The binder covers a surface of the ACB domain of bovine acyl-CoA-binding domain-containing protein 5 formed by two helical segments and the loop leading into the second. This surface mixes aromatic, aliphatic, polar and charged side chains. The binder is an antibody Fv, and residues are numbered sequentially along each chain, without an antibody numbering scheme.

Target sequence: HETRFEAAVKVIQSLPKNGSFQPTNEMMLKFYSFYKQATEGPCKLSKPGFWDPVGRYKWDAWSSLGDMTKEEAMIAYVEEMKKILETMPM

Starting design: VH: EVQLVQSGAEVKKPGSSVKVSCKASGYISDTSAFHWVRQAPGQGLEWIGEILALFGATKYNQKFKDRATLTVDKSTSTAYMELSSLRSEDTAVYYCARVVNSYDSKPTIVWGQGTLVTVSS VL: DIQMTQSPSSVSASVGDRVTITCKASQSIDDELAWYQQKPGKSPKLLIYKANNKASGVPSRFSDSGSGTDFTLTISSLQPEDFATYFCQQMDENPTTFGGGTKVEIK

Backbone model:
Amino acid sequence: HETRFEAAVKVIQSLPKNGSFQPTNEMMLKFYSFYKQATEGPCKLSKPGFWDPVGRYKWDAWSSLGDMTKEEAMIAYVEEMKKILETMPM
Amino acid sequence: EVQLVQSGAEVKKPGSSVKVSCKASGYISDTSAFHWVRQAPGQGLEWIGEILALFGATKYNQKFKDRATLTVDKSTSTAYMELSSLRSEDTAVYYCARVVNSYDSKPTIVWGQGTLVTVSS
Amino acid sequence: DIQMTQSPSSVSASVGDRVTITCKASQSIDDELAWYQQKPGKSPKLLIYKANNKASGVPSRFSDSGSGTDFTLTISSLQPEDFATYFCQQMDENPTTFGGGTKVEIK
């Protein structure tokens, strides 16, 4: 799982720079949350306030994964990447 | 200074939809969140939802989640709120408000001038 | 949803008077409260955010106090331009909710 996850992270990081396909902002938020859960585990940060909109959305996405294990988050990241690649024009 | 200019007043029939625009007079920062709030005659303010410009991510008041749609077009610096299946109790002034966090200065919130939507047969 | 109970609903006052407005939250919201001024036909204007933080350009006569559930806005010496409706907003959880408003009228 770790090797597939690391490869998937590199693929996702390269999409905005090298291709005609760009992930939606919603897709990027999903990838952010799975990445944080996979690398750091469940969210332990305090909820950001109203006046930090970006922080609140990121926190909500990460914290919503609950007790998902690091291994489960790695798998989820890879599976979400597969969904995105299936929708890319060939 | 950023200003928000909303589209004009509308009169709608029950069952129809309305789409209110909210144009920012400058660059929309990715850290911007647009909130939509309404104020019915003789009533207090009621939050409809918010949209974060960076992710296009939305949160809705549960009361409106099946009828409200929030979008942002960064190329025109315009936020939109669409409310469907209109009823007479949806008659209100609809406000957009933009929240911007400046990393090393006070946060700001700027409100549009409001858009009266009247729903009548 | 967090209920915001605001009192009084109106107050009649003269220029120079001290005016006090309260908001009570149905549960603790820590310091996640804002105060707004709204004049007839106009959009709201932010006065205070995250309790005790004045927005830019807000005169020193506006202040607030409180945390948790009980919050107070004070206008220490009312000016002619202060006749308006004031309301609070809790920003601790969605849906963000507002007090019912307090109309400050000339006596």
């Amino acid at each position: 799982h770790e090797t597939r996850f690391e490869a998937a992270v590199k693929v996702i990081q390269s999409l905005p720079k090298n291709g005609s396909f760009q992930p939606t902002n919603e897709m990027m938020l999903k990838f952010y949350s799975f990445y944080k859960q996979a690398t750091e585990g469940p969210c332990k940060l305090s909820k950001p306030g109203f006046w930090d909109p970006v922080g609140r959305y990121k926190w909500d996405a990460w914290s919503s994964l609950g007790d998902m294990t690091k291994e489960e988050a790695m798998i989820a990241y890879v599976e979400e990447m597969k969904k995105i690649l299936e929708t890319m024009p060939m | 200074e950023v200003q928000l200019v909303q589209s004009g007043a509308e009169v709608k029939k029950p069952g129809s939809s309305v789409k209110v625009s909210c144009k920012a007079s400058g660059y929309i920062s990715d850290t911007s969140a647009f909130h939509w709030v309404r104020q019915a005659p003789g009533q207090g303010l009621e939050w409809i939802g918010e949209i974060l410009a960076l992710f296009g991510a939305t949160k809705y008041n549960q009361k409106f989640k099946d009828r409200a749609t929030l979008t942002v077009d960064k190329s025109t610096s315009t936020a939109y709120m669409e409310l469907s299946s209109l009823r007479s109790e949806d008659t209100a002034v609809y406000y957009c408000a933009r929240v911007v966090n400046s990393y090393d200065s006070k946060p700001t919130i700027v409100w549009g001038q409001g858009t009266l939507v009247t729903v009548s047969s | 949803d967090i209920q915001m109970t605001q009192s009084p609903s109106s107050v009649s006052a003269s220029v120079g008077d001290r005016v006090t407005i309260t908001c009570k939250a149905s549960q603790s919201i820590d310091d996640e409260l804002a105060w707004y001024q709204q004049k007839p036909g106009k959009s709201p204007k932010l006065l205070i955010y995250k309790a005790n933080n004045k927005a830019s350009g807000v005169p020193s006569r506006f202040s607030d106090s409180g945390s948790g559930t009980d919050f107070t806005l004070t206008i220490s010496s009312l000016q002619p331009e202060d006749f308006a409706t004031y309301f609070c907003q809790q920003m601790d959880e969605n849906p963000t909710t507002f007090g019912g408003g307090t109309k400050v009228e000339i006596k």

All structures and binding outcomes here come from computation, not experiment. Each candidate is built on and compared with the baseline, the best design up to that point. The first baseline is the starting design, which the model cannot place on the target with confidence.

Light-chain N94E is expected to enhance affinity. With no reliable starting pose, the contacts of the CDR-L3 asparagine are unknown. The glutamate forms a salt bridge with target R56, although it also lies near the like-charged target D60. Attraction to the arginine probably outweighs that repulsion and helps define a binding orientation. This candidate becomes the baseline.

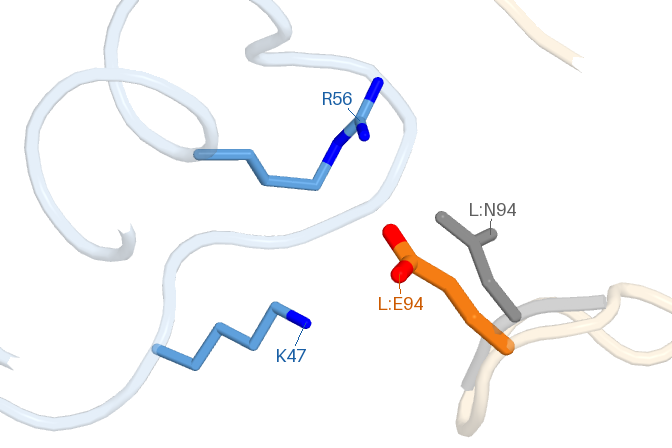
Light-chain N94E is shown with target K47 and R56, with the old side chain in gray, the new one in orange and target residues in blue. Each close-up shows one of several predicted models, with close polar atoms joined by dashes; the text goes by what most predictions agree on, which may be fewer bonds.

Heavy-chain D104Y + heavy-chain T108S + light-chain M91Q scores about level with the baseline. In CDR-H3, position 104 has no persistent target contact with either side chain, and position 108 only grazes target W51. Light-chain Q91 keeps the methionine's packing against target F50 and W51, adding a hydrogen bond to W51 and a backbone hydrogen bond to R56. Contacts elsewhere are both gained and lost, and the losses include the salt bridge from heavy-chain E50 to target R56. These changes may cancel, and the substitutions are not kept.

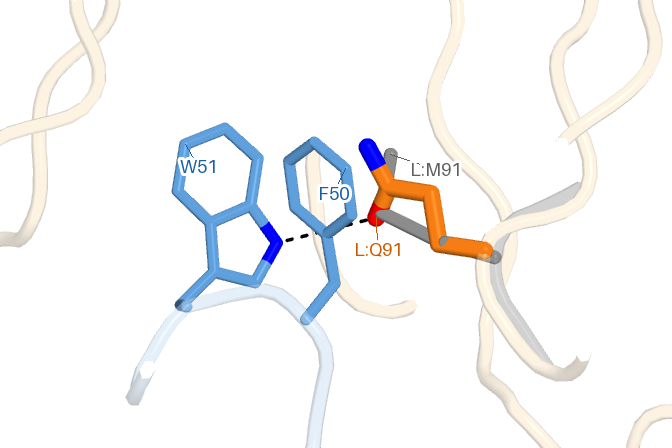
Light-chain M91Q is shown with target F50 and W51.

Heavy-chain L54Q makes the design less likely to bind, by the model. The CDR-H2 leucine rests against target V54 and makes a backbone hydrogen bond to target N25, whereas the glutamine variant cannot be placed reliably. A polar amide is presumably a poor partner for the valine, and this nonpolar contact may help seat the loop. The leucine stays.

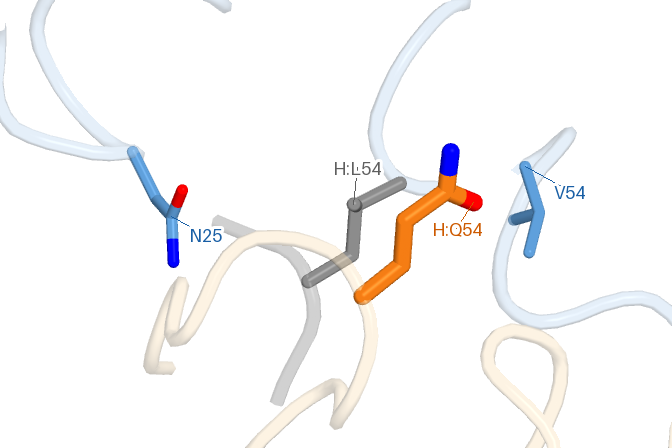
Heavy-chain L54Q is shown with target N25 and V54.

Heavy-chain H35F scores below the baseline. Both rings at this CDR-H1 position pack against target F50. With phenylalanine, however, backbone hydrogen bonds from heavy-chain E50 to target Y57 and from heavy-chain F55 to target E26 disappear, as does the contact of light-chain L46 with target W51. The larger ring, which lacks histidine's hydrogen-bonding atoms, may disturb the surrounding fit. The histidine is retained.

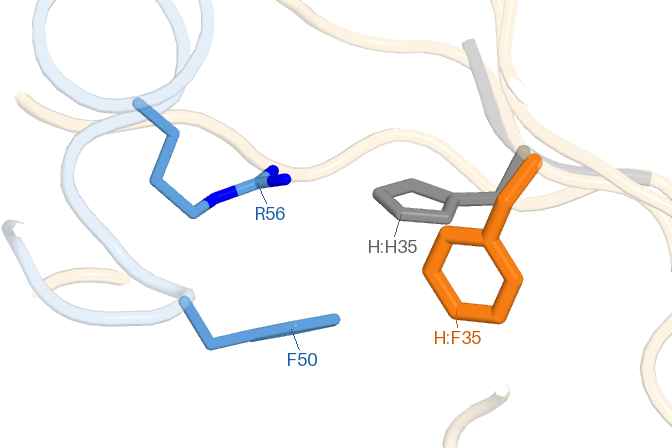
Heavy-chain H35F is shown with target F50 and R56.

Light-chain Q89W leaves predicted affinity essentially unchanged. The CDR-L3 glutamine scarcely reaches target F50, while the tryptophan packs against it. At the same time, light-chain L46 loses its contact with target W51. One nonpolar contact appears to be traded for another, and the baseline stands.

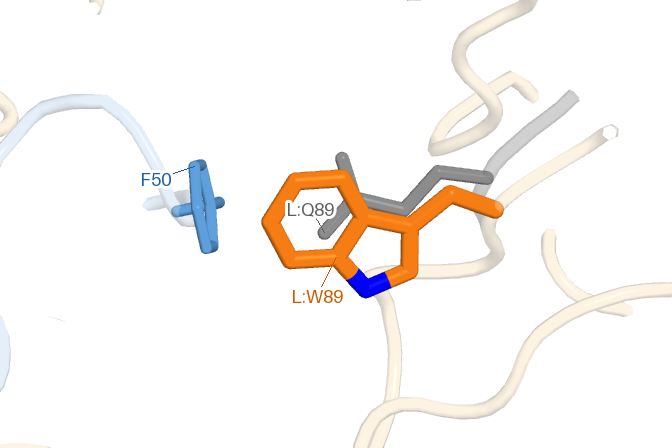
Light-chain Q89W is shown with target F50.

Heavy-chain K59M is comparable to the baseline by the score. The CDR-H2 lysine has a mixed environment: it forms a salt bridge with target D60 and lies against Y57, but is also near the target's positive K47 and R56. Methionine removes both attraction and repulsion and only brushes K47 and R56. The pose shifts, with heavy-chain D30 gaining hydrogen bonds to target N25 and Y57 while CDR-H1 loses packing on target P53 and V54. Gains and losses seem to balance, and the lysine remains.

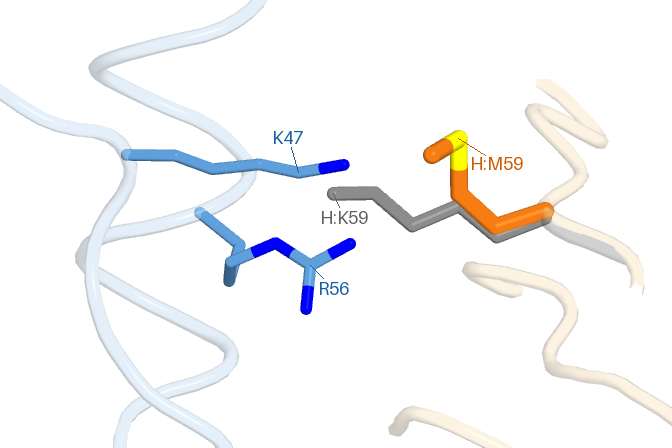
Heavy-chain K59M is shown with target K47 and R56, with the old binder laid onto the new pose.

The light-chain T96W candidate is expected to be a stronger binder. The CDR-L3 threonine makes no lasting contact with the target, whereas the tryptophan packs against both target F50 and R56. Heavy-chain I109 also gains contact with F50. A broad indole ring suits both a phenyl ring and an arginine side chain, and it probably fills space that threonine leaves open. The substitution joins N94E in the baseline.

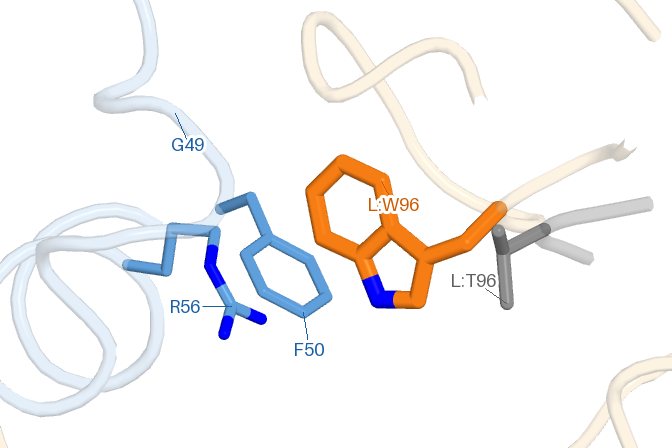
Light-chain T96W is shown with target G49, F50 and R56.

The candidate with heavy-chain D104G + heavy-chain I109V + light-chain M91Q is about as likely to bind as the baseline, by the model. Heavy-chain position 104 again has no stable target contact. The shorter V109 in CDR-H3 still meets target W51 but no longer reaches F50, while light-chain Q91 retains packing on both rings and adds a hydrogen bond to W51. In CDR-H2, a backbone hydrogen bond to target N25 passes from L54 to F55. The lost packing may offset the gains, but the effects cannot be separated. None of the three is carried forward.

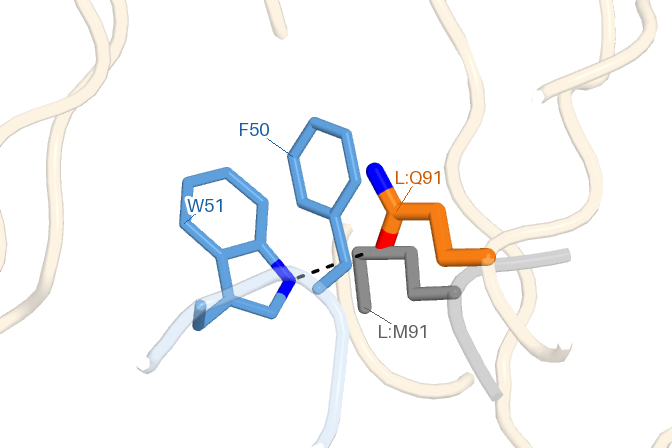
Light-chain M91Q is shown beside target F50 and W51.

Heavy-chain V100I is expected to reduce affinity. Neither side chain at this CDR-H3 position engages the target consistently, so local contacts do not explain the result. Elsewhere, heavy-chain E50 loses its hydrogen bond and packing with target Y57, and heavy-chain F55 loses contact with target K58 while gaining it with N25. The effect may be indirect, and the candidate is set aside.

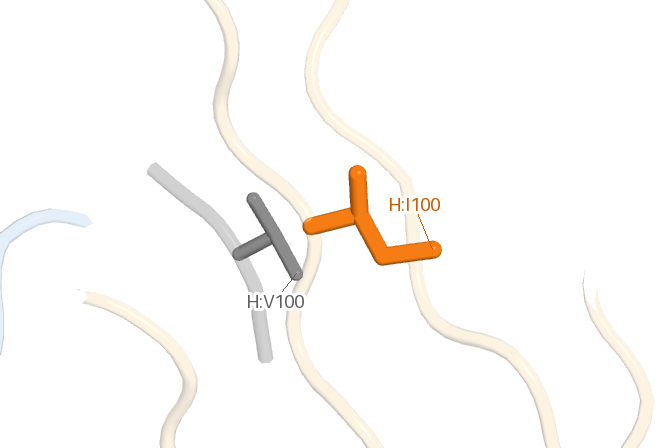
Heavy-chain V100I is shown, with no target residue close enough to be drawn.

Heavy-chain G56N + heavy-chain V100I + light-chain M91Q is superior to the baseline by the score. The CDR-H2 glycine has only marginal contact with target N25, whereas the asparagine packs against target E26 and hydrogen-bonds to it, a natural pairing of amide and carboxylate. Heavy-chain I100 still has no steady partner on the target. Light-chain Q91 preserves the packing on target F50 and W51 and adds a hydrogen bond to W51 and a backbone-to-backbone one with F50. Because V100I alone scores lower and M91Q has appeared in two neutral combinations, the new E26 contact is a plausible contributor. No candidate isolates G56N, however, so the gain belongs to the combination, and all three enter the baseline.

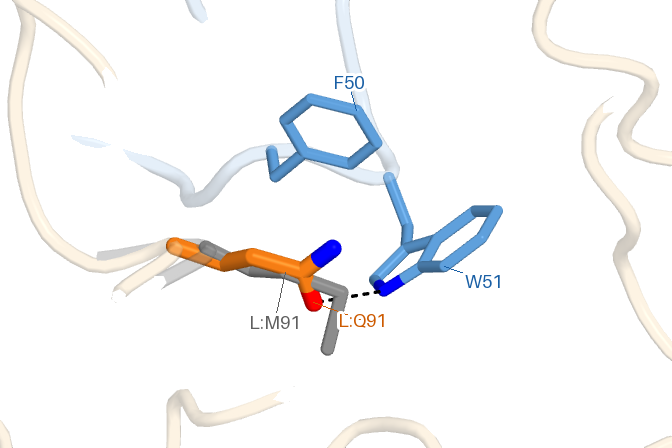
Light-chain M91Q is shown against target F50 and W51.

Heavy-chain T58A scores on a par with the baseline. Threonine and alanine alike only skim target Y57, which suggests that this CDR-H2 side chain contributes little. The hydrogen bond from heavy-chain E50 to Y57 is lost without evident cost. The baseline is unchanged.

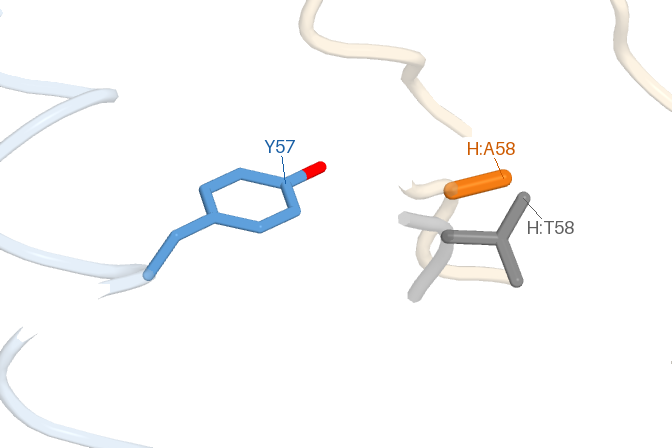
Heavy-chain T58A is shown with target Y57.

Heavy-chain T108K is expected to have little effect on affinity. Despite its length and charge, lysine makes the same glancing contact with target W51 as threonine. Heavy-chain N101 gains packing on W51, and heavy-chain L54 loses its backbone hydrogen bond to target N25. Position 108 appears peripheral, and the threonine is kept.

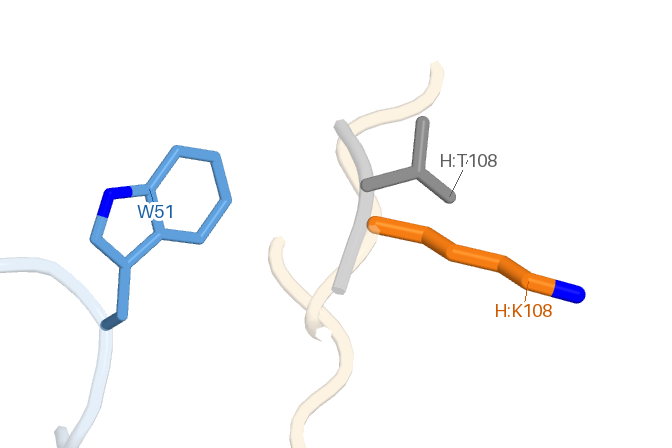
Heavy-chain T108K is shown with target W51.

The heavy-chain F55D candidate is expected to be a weaker binder. The CDR-H2 phenylalanine spans both helical segments, touching target N25, L29, V54, Y57 and K58. Aspartate contacts only target E26, hydrogen-bonding to its backbone but bringing two negative charges together. Although some contacts form elsewhere, heavy-chain E50 loses its hold on target Y57 and heavy-chain L52 leaves target P53. Loss of the broad ring contact, together with the repulsion, probably accounts for the decline. The phenylalanine stays.

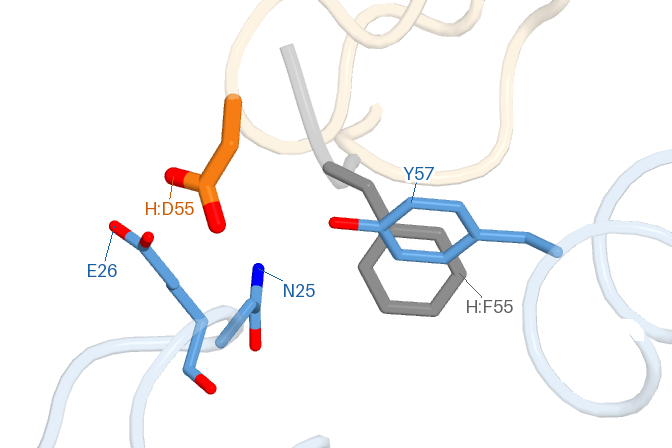
Heavy-chain F55D is shown with target N25, E26 and Y57, with the old binder laid onto the new pose.

Heavy-chain T31K + T108K + I109V is neither superior nor inferior by the score. In CDR-H1, K31 packs against target V54 as threonine does, presumably through its aliphatic stem. Heavy-chain K108 remains at the edge of target W51, and V109 again keeps that contact while giving up target F50. The substitutions are tolerated together but are not adopted.

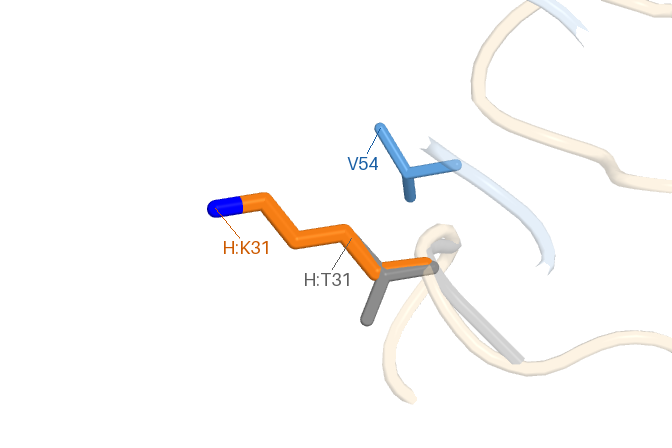
Heavy-chain T31K is shown with target V54.

The best design overall carries heavy-chain G56N + V100I and light-chain M91Q + N94E + T96W. It scores far above the starting design, although its predicted interface is only moderately confident.

Final design: VH: EVQLVQSGAEVKKPGSSVKVSCKASGYISDTSAFHWVRQAPGQGLEWIGEILALFNATKYNQKFKDRATLTVDKSTSTAYMELSSLRSEDTAVYYCARVINSYDSKPTIVWGQGTLVTVSS VL: DIQMTQSPSSVSASVGDRVTITCKASQSIDDELAWYQQKPGKSPKLLIYKANNKASGVPSRFSDSGSGTDFTLTISSLQPEDFATYFCQQQDEEPWTFGGGTKVEIK

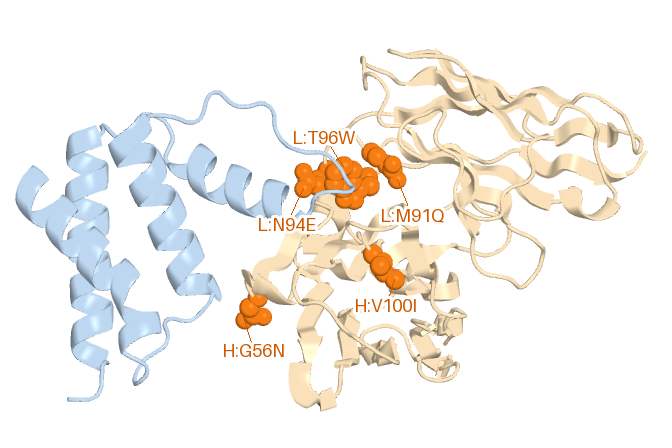
The final complex is shown with the target in pale blue, the binder in pale orange and the side chains that differ from the start as orange spheres.

Against this target, the predictions favor a binder that surrounds the loop aromatics F50 and W51. Heavy-chain H35, V99, P107 and I109 and light-chain L46, Y49, Q91 and W96 supply that packing, with a large aromatic preferred over threonine at light-chain 96 and a glutamine at 91 adding hydrogen bonds. The target's basic residues are met by acidic side chains: light-chain E94 pairs with K47 and R56, and heavy-chain E50 with R56. Over the helical surface around target V54 and Y57, the predictions favor nonpolar CDR-H2 residues, especially leucine at heavy-chain 54 and an aromatic ring at 55. An amide at heavy-chain 56, facing target E26, is part of the best combination.

The predictions disfavor glutamine at heavy-chain 54, an acid at 55 beside target E26, phenylalanine at heavy-chain 35, and heavy-chain V100I on its own. The substitutions tried at heavy-chain 31, 58, 59, 104, 108 and 109 and light-chain 89, some only in combination, bring no predicted benefit.